Q: A lone phenylalanine sits among the helices and loops of this site on the PhnA protein, and the binder is a nanobody.

The target sequence is: MSRSHAHHQERTSGLSIFGKDLVRRSGAHCELCDAHRVALHIYEVPPAPKLPDLNDCLMLCDLCLDQIERPKRRDNNHWRCLNHAIWSDVPVVKMLAIAMLQQVAEEEPWALALFEQVYLTDDELRWQAQITLP

The starting nanobody is: QVQLVESGGGLVQPGGSLRLSCAASGRGFRIYGMNWVRQPPGKGLEWVSGISFNGRLTTYADSVEGRFTIIRDNDKKMVYLQMTSLKTEDTAVYYCARTNSLGPEPKYEGQGTQVTVSS

Predicted complex (target, then binder):
Amino acid sequence: MSRSHAHHQERTSGLSIFGKDLVRRSGAHCELCDAHRVALHIYEVPPAPKLPDLNDCLMLCDLCLDQIERPKRRDNNHWRCLNHAIWSDVPVVKMLAIAMLQQVAEEEPWALALFEQVYLTDDELRWQAQITLP
Amino acid sequence: QVQLVESGGGLVQPGGSLRLSCAASGRGFRIYGMNWVRQPPGKGLEWVSGISFNGRLTTYADSVEGRFTIIRDNDKKMVYLQMTSLKTEDTAVYYCARTNSLGPEPKYEGQGTQVTVSS
């Protein structure tokens, strides 16, 4: 285990106060790929604020987490779920989905075409410009 | 591979104006935000301005806000920095850089263009 696991565990434990709200909002589904009956984790959309904010958090399954955090191992077919996720009514889900779509669009014509259909408000553009994915 | 070529720099007196250009080649210009960064003599890089992929959001460092304007033309794959009311502290090599965000690690690949503000 890396020495950074203790730091991640402490932050994740501090985020647990959001768990009830996140389970209710997500319906116990991954908020990107809609997987259910799988382990779900609280994910903070980077960059993490100094104080945790529910509005920056969503529920993700292990597969989506792996696909975000290990870009060299990315399976772009997994990200077909972005055809639905970018239209989410949940702001942080929409914004993370668009950030992932932007990365996939570097390689996939279907993703570029989908990205060109996206309309972002001025506030969403500000948010998009701040998101930092690996 | 994306290649960025900066131009439009020069020698100008304080209070003067310049327009810098950044020509991009390669794929994906329309899906990336763009930044201007600068390196003053003997100092590190500092961020100057950013523009979203669609041109609707612009951001500026406090030191240049109100004096500099960033513009992009996605059809021509160009980014511009319109500089007015130039000061001696604006003297630097200016670079354009592609970014997915305005995060702490802007990347740059061009040779830059020298701006010298001196009486």

How do the two meet?

A: All structures and binding effects here are computed predictions, not measurements. Binder I31 and F53 rest against that phenylalanine, target F115. I31 also touches target A105 and hydrogen-bonds through its backbone to Q102. Binder S52, F53 and L57 gather around target L125, while binder R56 forms a salt bridge with D122. Binder Y32 hydrogen-bonds to target E106, and binder S101 and L102 lie against target A129.

Q: Relative to the start, our first incumbent, would N54→Q in the binder be expected to raise or lower binding?

A: Lower it, most likely. N54 only grazes target L125, and with glutamine the nanobody has no reliable placement. So light a contact does not explain the loss. The start remains the incumbent.

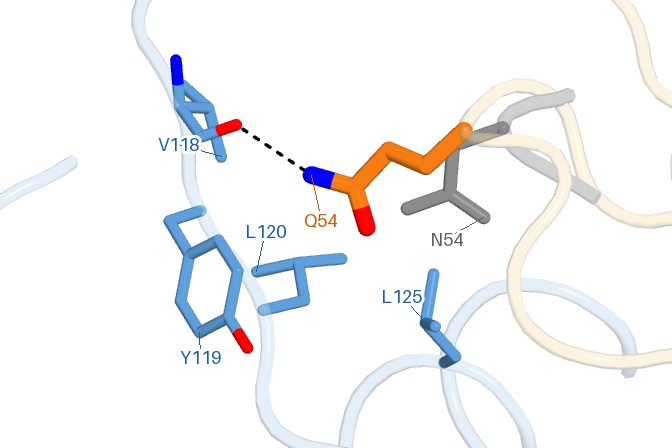
N54→Q near target V118, Y119, L120 and L125, with the old side chain gray, the new one orange and target residues blue. Dashes in these pictures mark polar contacts in a single prediction; the text follows the consensus of the predictions, so the two can differ.

Q: Does S52→W/R56→M impair predicted binding?

A: Yes, severely, so neither change is kept. S52 sits against target L125, while R56 pairs with target D122 and hydrogen-bonds to Y119 and the backbone of L120. The variant's position is uncertain. Methionine cannot supply arginine's charge, and tryptophan may be too large for the serine's space, but their effects cannot be separated.

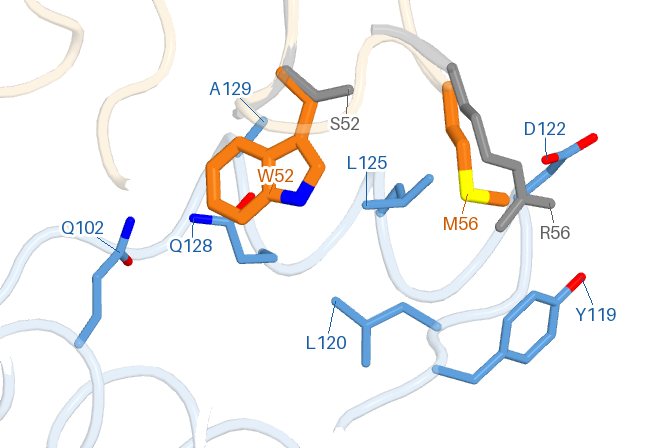
S52→W/R56→M laid onto the earlier design's pose, with target residues including Y119, L120, D122 and L125.

Q: Could P106→L weaken the modelled interaction?

A: Unlikely; it is predicted to stay similar. Neither proline nor leucine at binder position 106 keeps a steady contact with the target, which probably explains the tolerance. The incumbent keeps its proline.

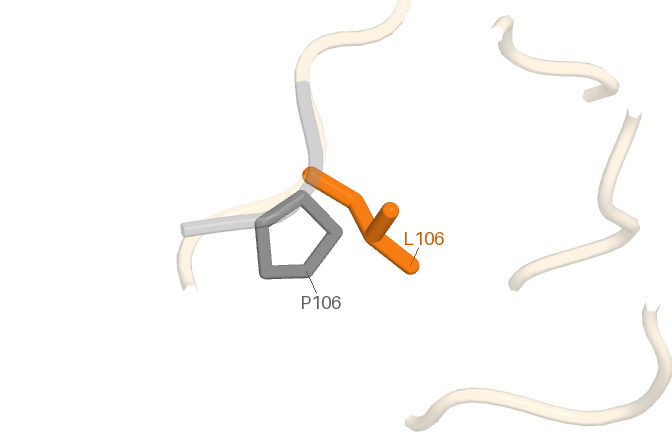
P106→L, with no target residue close enough to be drawn.

Q: In the model, does L57→Y tighten or loosen the complex?

A: It loosens the modelled complex, and leucine stays. L57 lies against target L125 and R126, whereas the tyrosine variant has no dependable pose. A longer, rigid ring may fit this surface less well than a branched aliphatic side chain.

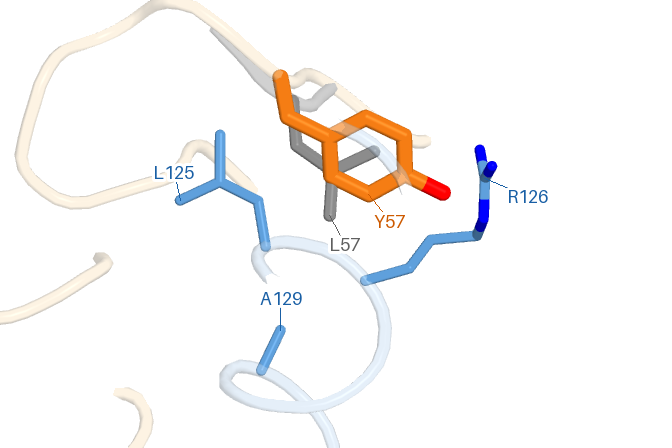
L57→Y beside target L125, R126 and A129.

Q: Does the N100→Y variant lose or gain predicted affinity?

A: It gains a great deal in the prediction and becomes the incumbent. N100 only brushes target Q102 and Q128. Y100 packs against target Q102, Q103 and E106, hydrogen-bonds to E106, and bonds through its backbone to Q128. The ring seems to cover helix surface that asparagine cannot reach, while carrying a hydroxyl out to the carboxylate. That apparently outweighs the loss of packing between binder R56 and target Y119.

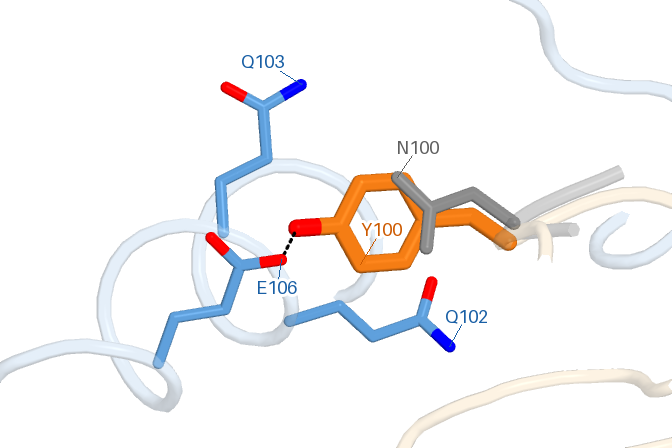
N100→Y beside target Q102, Q103 and E106.

Q: Against this new incumbent, would I31→R/F53→H be expected to raise or lower binding?

A: Lower it, most likely by a wide margin, so both are dropped. I31 contacts target A105, E106 and F115, and F53 contacts target F115, L120, L125 and Q128. The variant cannot be placed with confidence. Two more polar side chains probably suit this largely hydrophobic patch poorly, though either could account for most of the loss.

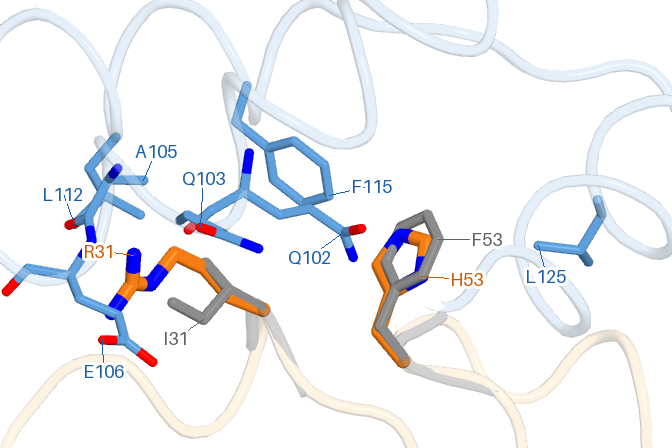
I31→R/F53→H laid onto the earlier design's pose, with target residues including A105, E106, F115 and L125.

Q: Does L57→K impair binding in the model?

A: Yes, predicted binding is badly impaired, and L57 stays. Leucine's packing against target L125 and R126 gives way to an uncertain pose. Lysine may be repelled by R126, but uncharged tyrosine also fares worse here, so leucine's shape and nonpolar character probably matter too.

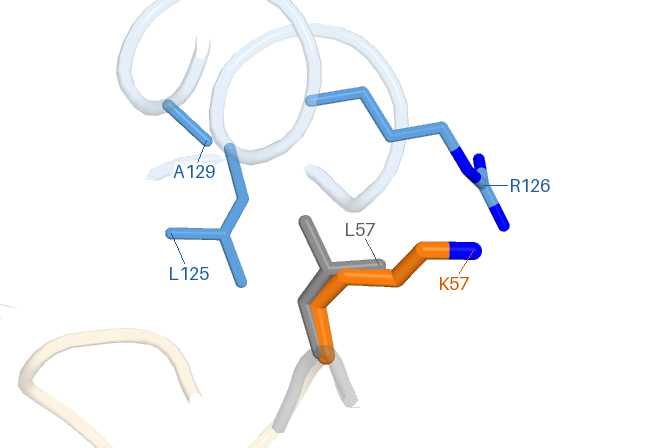
L57→K laid onto the earlier design's pose, beside target L125, R126 and A129.

Q: Could Y32→F/G103→L weaken the predicted interaction?

A: Unlikely; it is expected to stay about the same. F32 still rests on target E106 but lacks the hydroxyl that bonded to it, and binder R98 gains a salt bridge to that glutamate. L103 reaches target T132, where glycine had no lasting contact. Gains and losses may cancel, and neither change is carried forward from this trial.

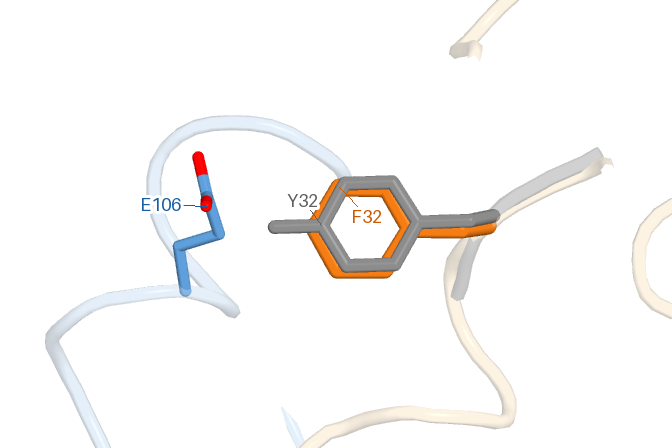
Y32→F beside target E106.

Q: Does G103→A/P104→S tighten or loosen the computed complex?

A: It tightens the computed complex, and both changes join Y100 in the incumbent. Neither old residue holds a steady contact. A103 now makes a backbone-to-backbone hydrogen bond with target A129 and packs against Q130, while S104 skims target I131 and T132. Elsewhere, binder R98 pairs with target E106, the Y100 backbone bonds to target Q102, and S101 settles back against target A129. Replacing flexible glycine and constrained proline may let the whole loop seat differently, but neither change can be credited alone.

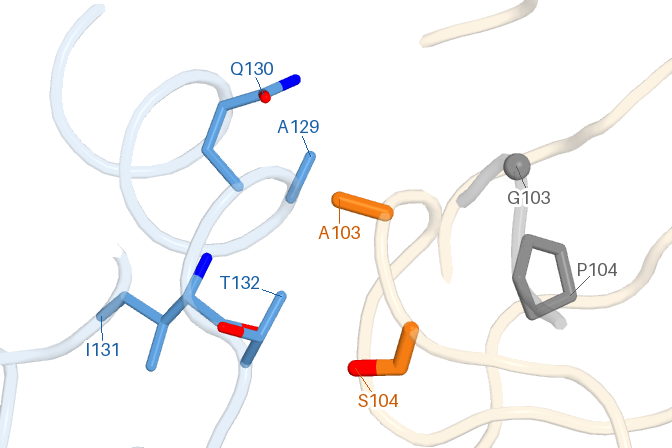
G103→A/P104→S with the old binder laid onto the new pose, beside target A129, Q130, I131 and T132.

Q: Does A103→S/S104→G lose or gain predicted affinity relative to that incumbent?

A: It loses predicted affinity and is set aside. S103 keeps alanine's contacts and even adds a hydrogen bond to the backbone of target A129, while G104 only grazes T132 and no longer I131. These contacts do not readily explain the decline. Glycine's flexibility, or the cost of stripping water from a hydroxyl, might contribute.

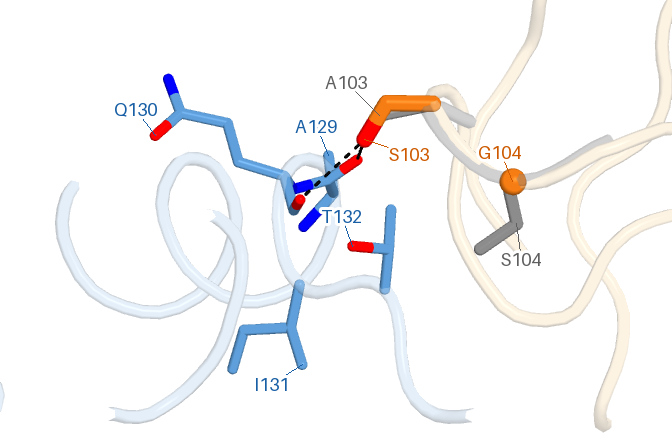
A103→S/S104→G beside target A129, Q130, I131 and T132.

Q: Would S101→N/A103→H be expected to raise or lower binding?

A: Lower it sharply, most likely, so the incumbent stands. S101 packs against target A129 and hydrogen-bonds to the backbone of I131; N101 touches T132 instead. H103 loses alanine's hold on target A129 and Q130. Binder Y100 also parts from target Q102, and F53 from Q128, although R56 regains its packing on target Y119. Larger side chains may keep the loop from approaching the target's backbone.

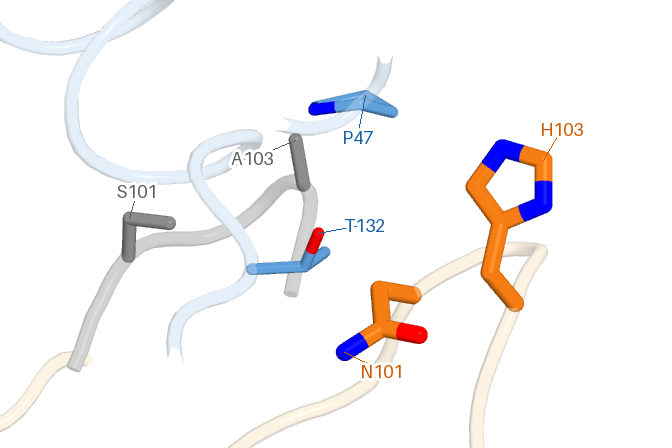
S101→N/A103→H with the old binder laid onto the new pose, near target P47 and T132.

Q: Does Y100→T/A103→Y impair modelled binding?

A: Yes, heavily, and neither is kept. T100 merely brushes target I131, giving up tyrosine's contacts with Q102, Q103, E106 and Q128. Y103 hardly reaches target A129, where alanine had a backbone bond. Binder S101 loses its contacts with target A129 and I131, and binder L102 loses a backbone bond to A129. The pair plausibly removes a ring where one fits and adds one where it does not.

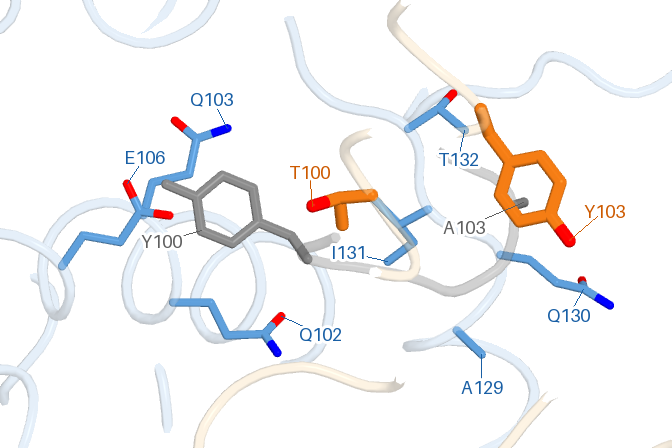
Y100→T/A103→Y with target residues including Q102, E106, A129 and I131.

Q: Could Y100→W/S101→D weaken the computed interaction?

A: Yes, it is predicted to weaken it greatly, leaving the incumbent in place. Y100 and S101 both pack and hydrogen-bond against the target, yet neither replacement keeps a steady contact. Binder I31 also loses its packing on target E106, F53 its packing on Q128, and L102 its bond to A129. Tryptophan is bulkier than tyrosine and lacks its hydroxyl, and aspartate is costly to bury, so either could dislodge the loop.

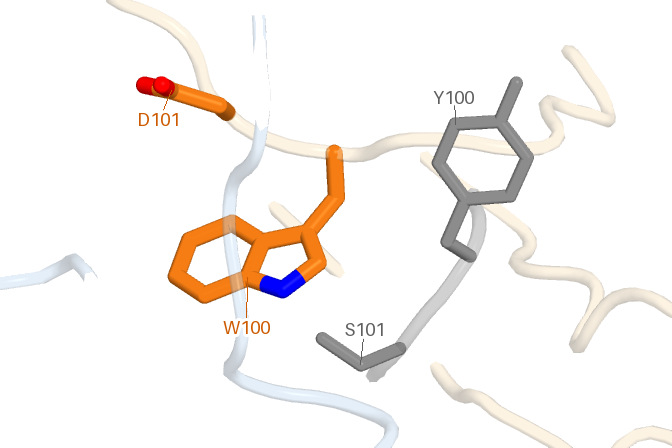
Y100→W/S101→D with the old binder laid onto the new pose and no target residue near enough to be drawn.

Q: In the model, does I31→F/S52→T tighten or loosen the complex?

A: It loosens the modelled complex considerably, and both are dropped. I31 fits against target A105, E106 and F115, and S52 against L125, but the variant has no trustworthy pose. Both changes add bulk, which suggests crowding. That would also fit the tryptophan variant at position 52, though neither trial isolates that position.

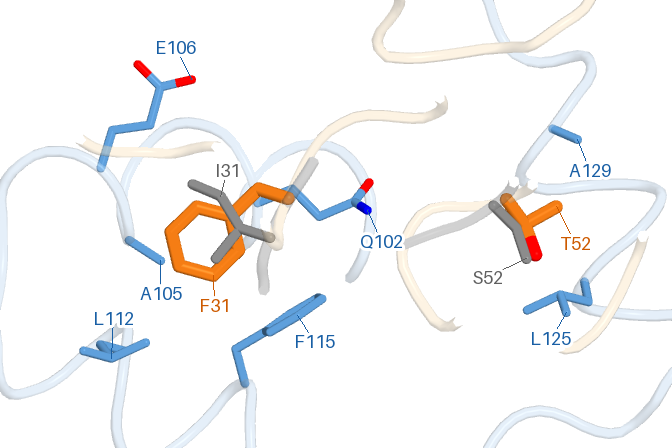
I31→F/S52→T with target residues including A105, E106, F115 and L125.

Q: Does Y32→F/S104→Y lose or gain predicted affinity?

A: It gains predicted affinity and becomes the incumbent. Where S104 only skims the target, Y104 packs against T132 and hydrogen-bonds to the backbone of L133. F32 keeps its packing on target E106 without the hydrogen bond. Binder S101 adds contact with target Q128 and a bond to the A129 backbone, while binder L102 stops packing against A129. The new tyrosine's reach is a plausible contributor, but neither change is tried alone.

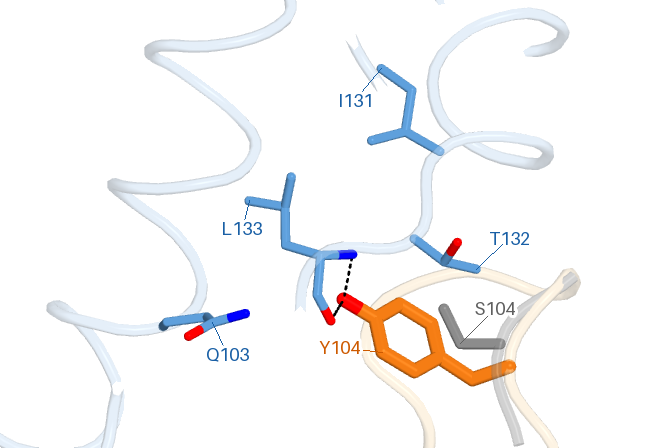
S104→Y beside target Q103, I131, T132 and L133.

Q: Which design ranks best overall?

A: This last one, carrying Y32→F/N100→Y/G103→A/P104→Y relative to the start. It is predicted to bind far better than the start, with a confidently modelled interface.

Its sequence is: QVQLVESGGGLVQPGGSLRLSCAASGRGFRIFGMNWVRQPPGKGLEWVSGISFNGRLTTYADSVEGRFTIIRDNDKKMVYLQMTSLKTEDTAVYYCARTYSLAYEPKYEGQGTQVTVSS

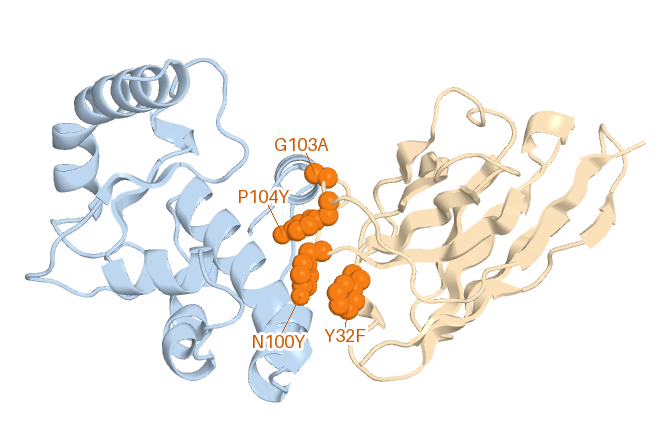
The whole final complex, with the target pale blue, the binder pale orange and side chains that differ from the start as orange spheres.

Q: What does this target want from a binder?

A: The predictions favor nonpolar cover over target F115, L120 and L125, supplied by binder I31, F53 and L57, with a small S52 alongside and R56 pairing with target D122. They favor tyrosine at binder position 100, lying across target Q102 and Q103 and bonding to E106, which also meets binder R98 and an aromatic ring at position 32. Along the target's tail, they favor small S101 and A103, close enough to bond to its backbone, followed by Y104 reaching T132 and L133.

They disfavor glutamine at binder position 54 and tyrosine or lysine at 57. Judging only from paired changes, they also disfavor polar residues at 31 and 53, extra bulk at 31, 52 or 101, rings at 103, and giving up R56 or Y100.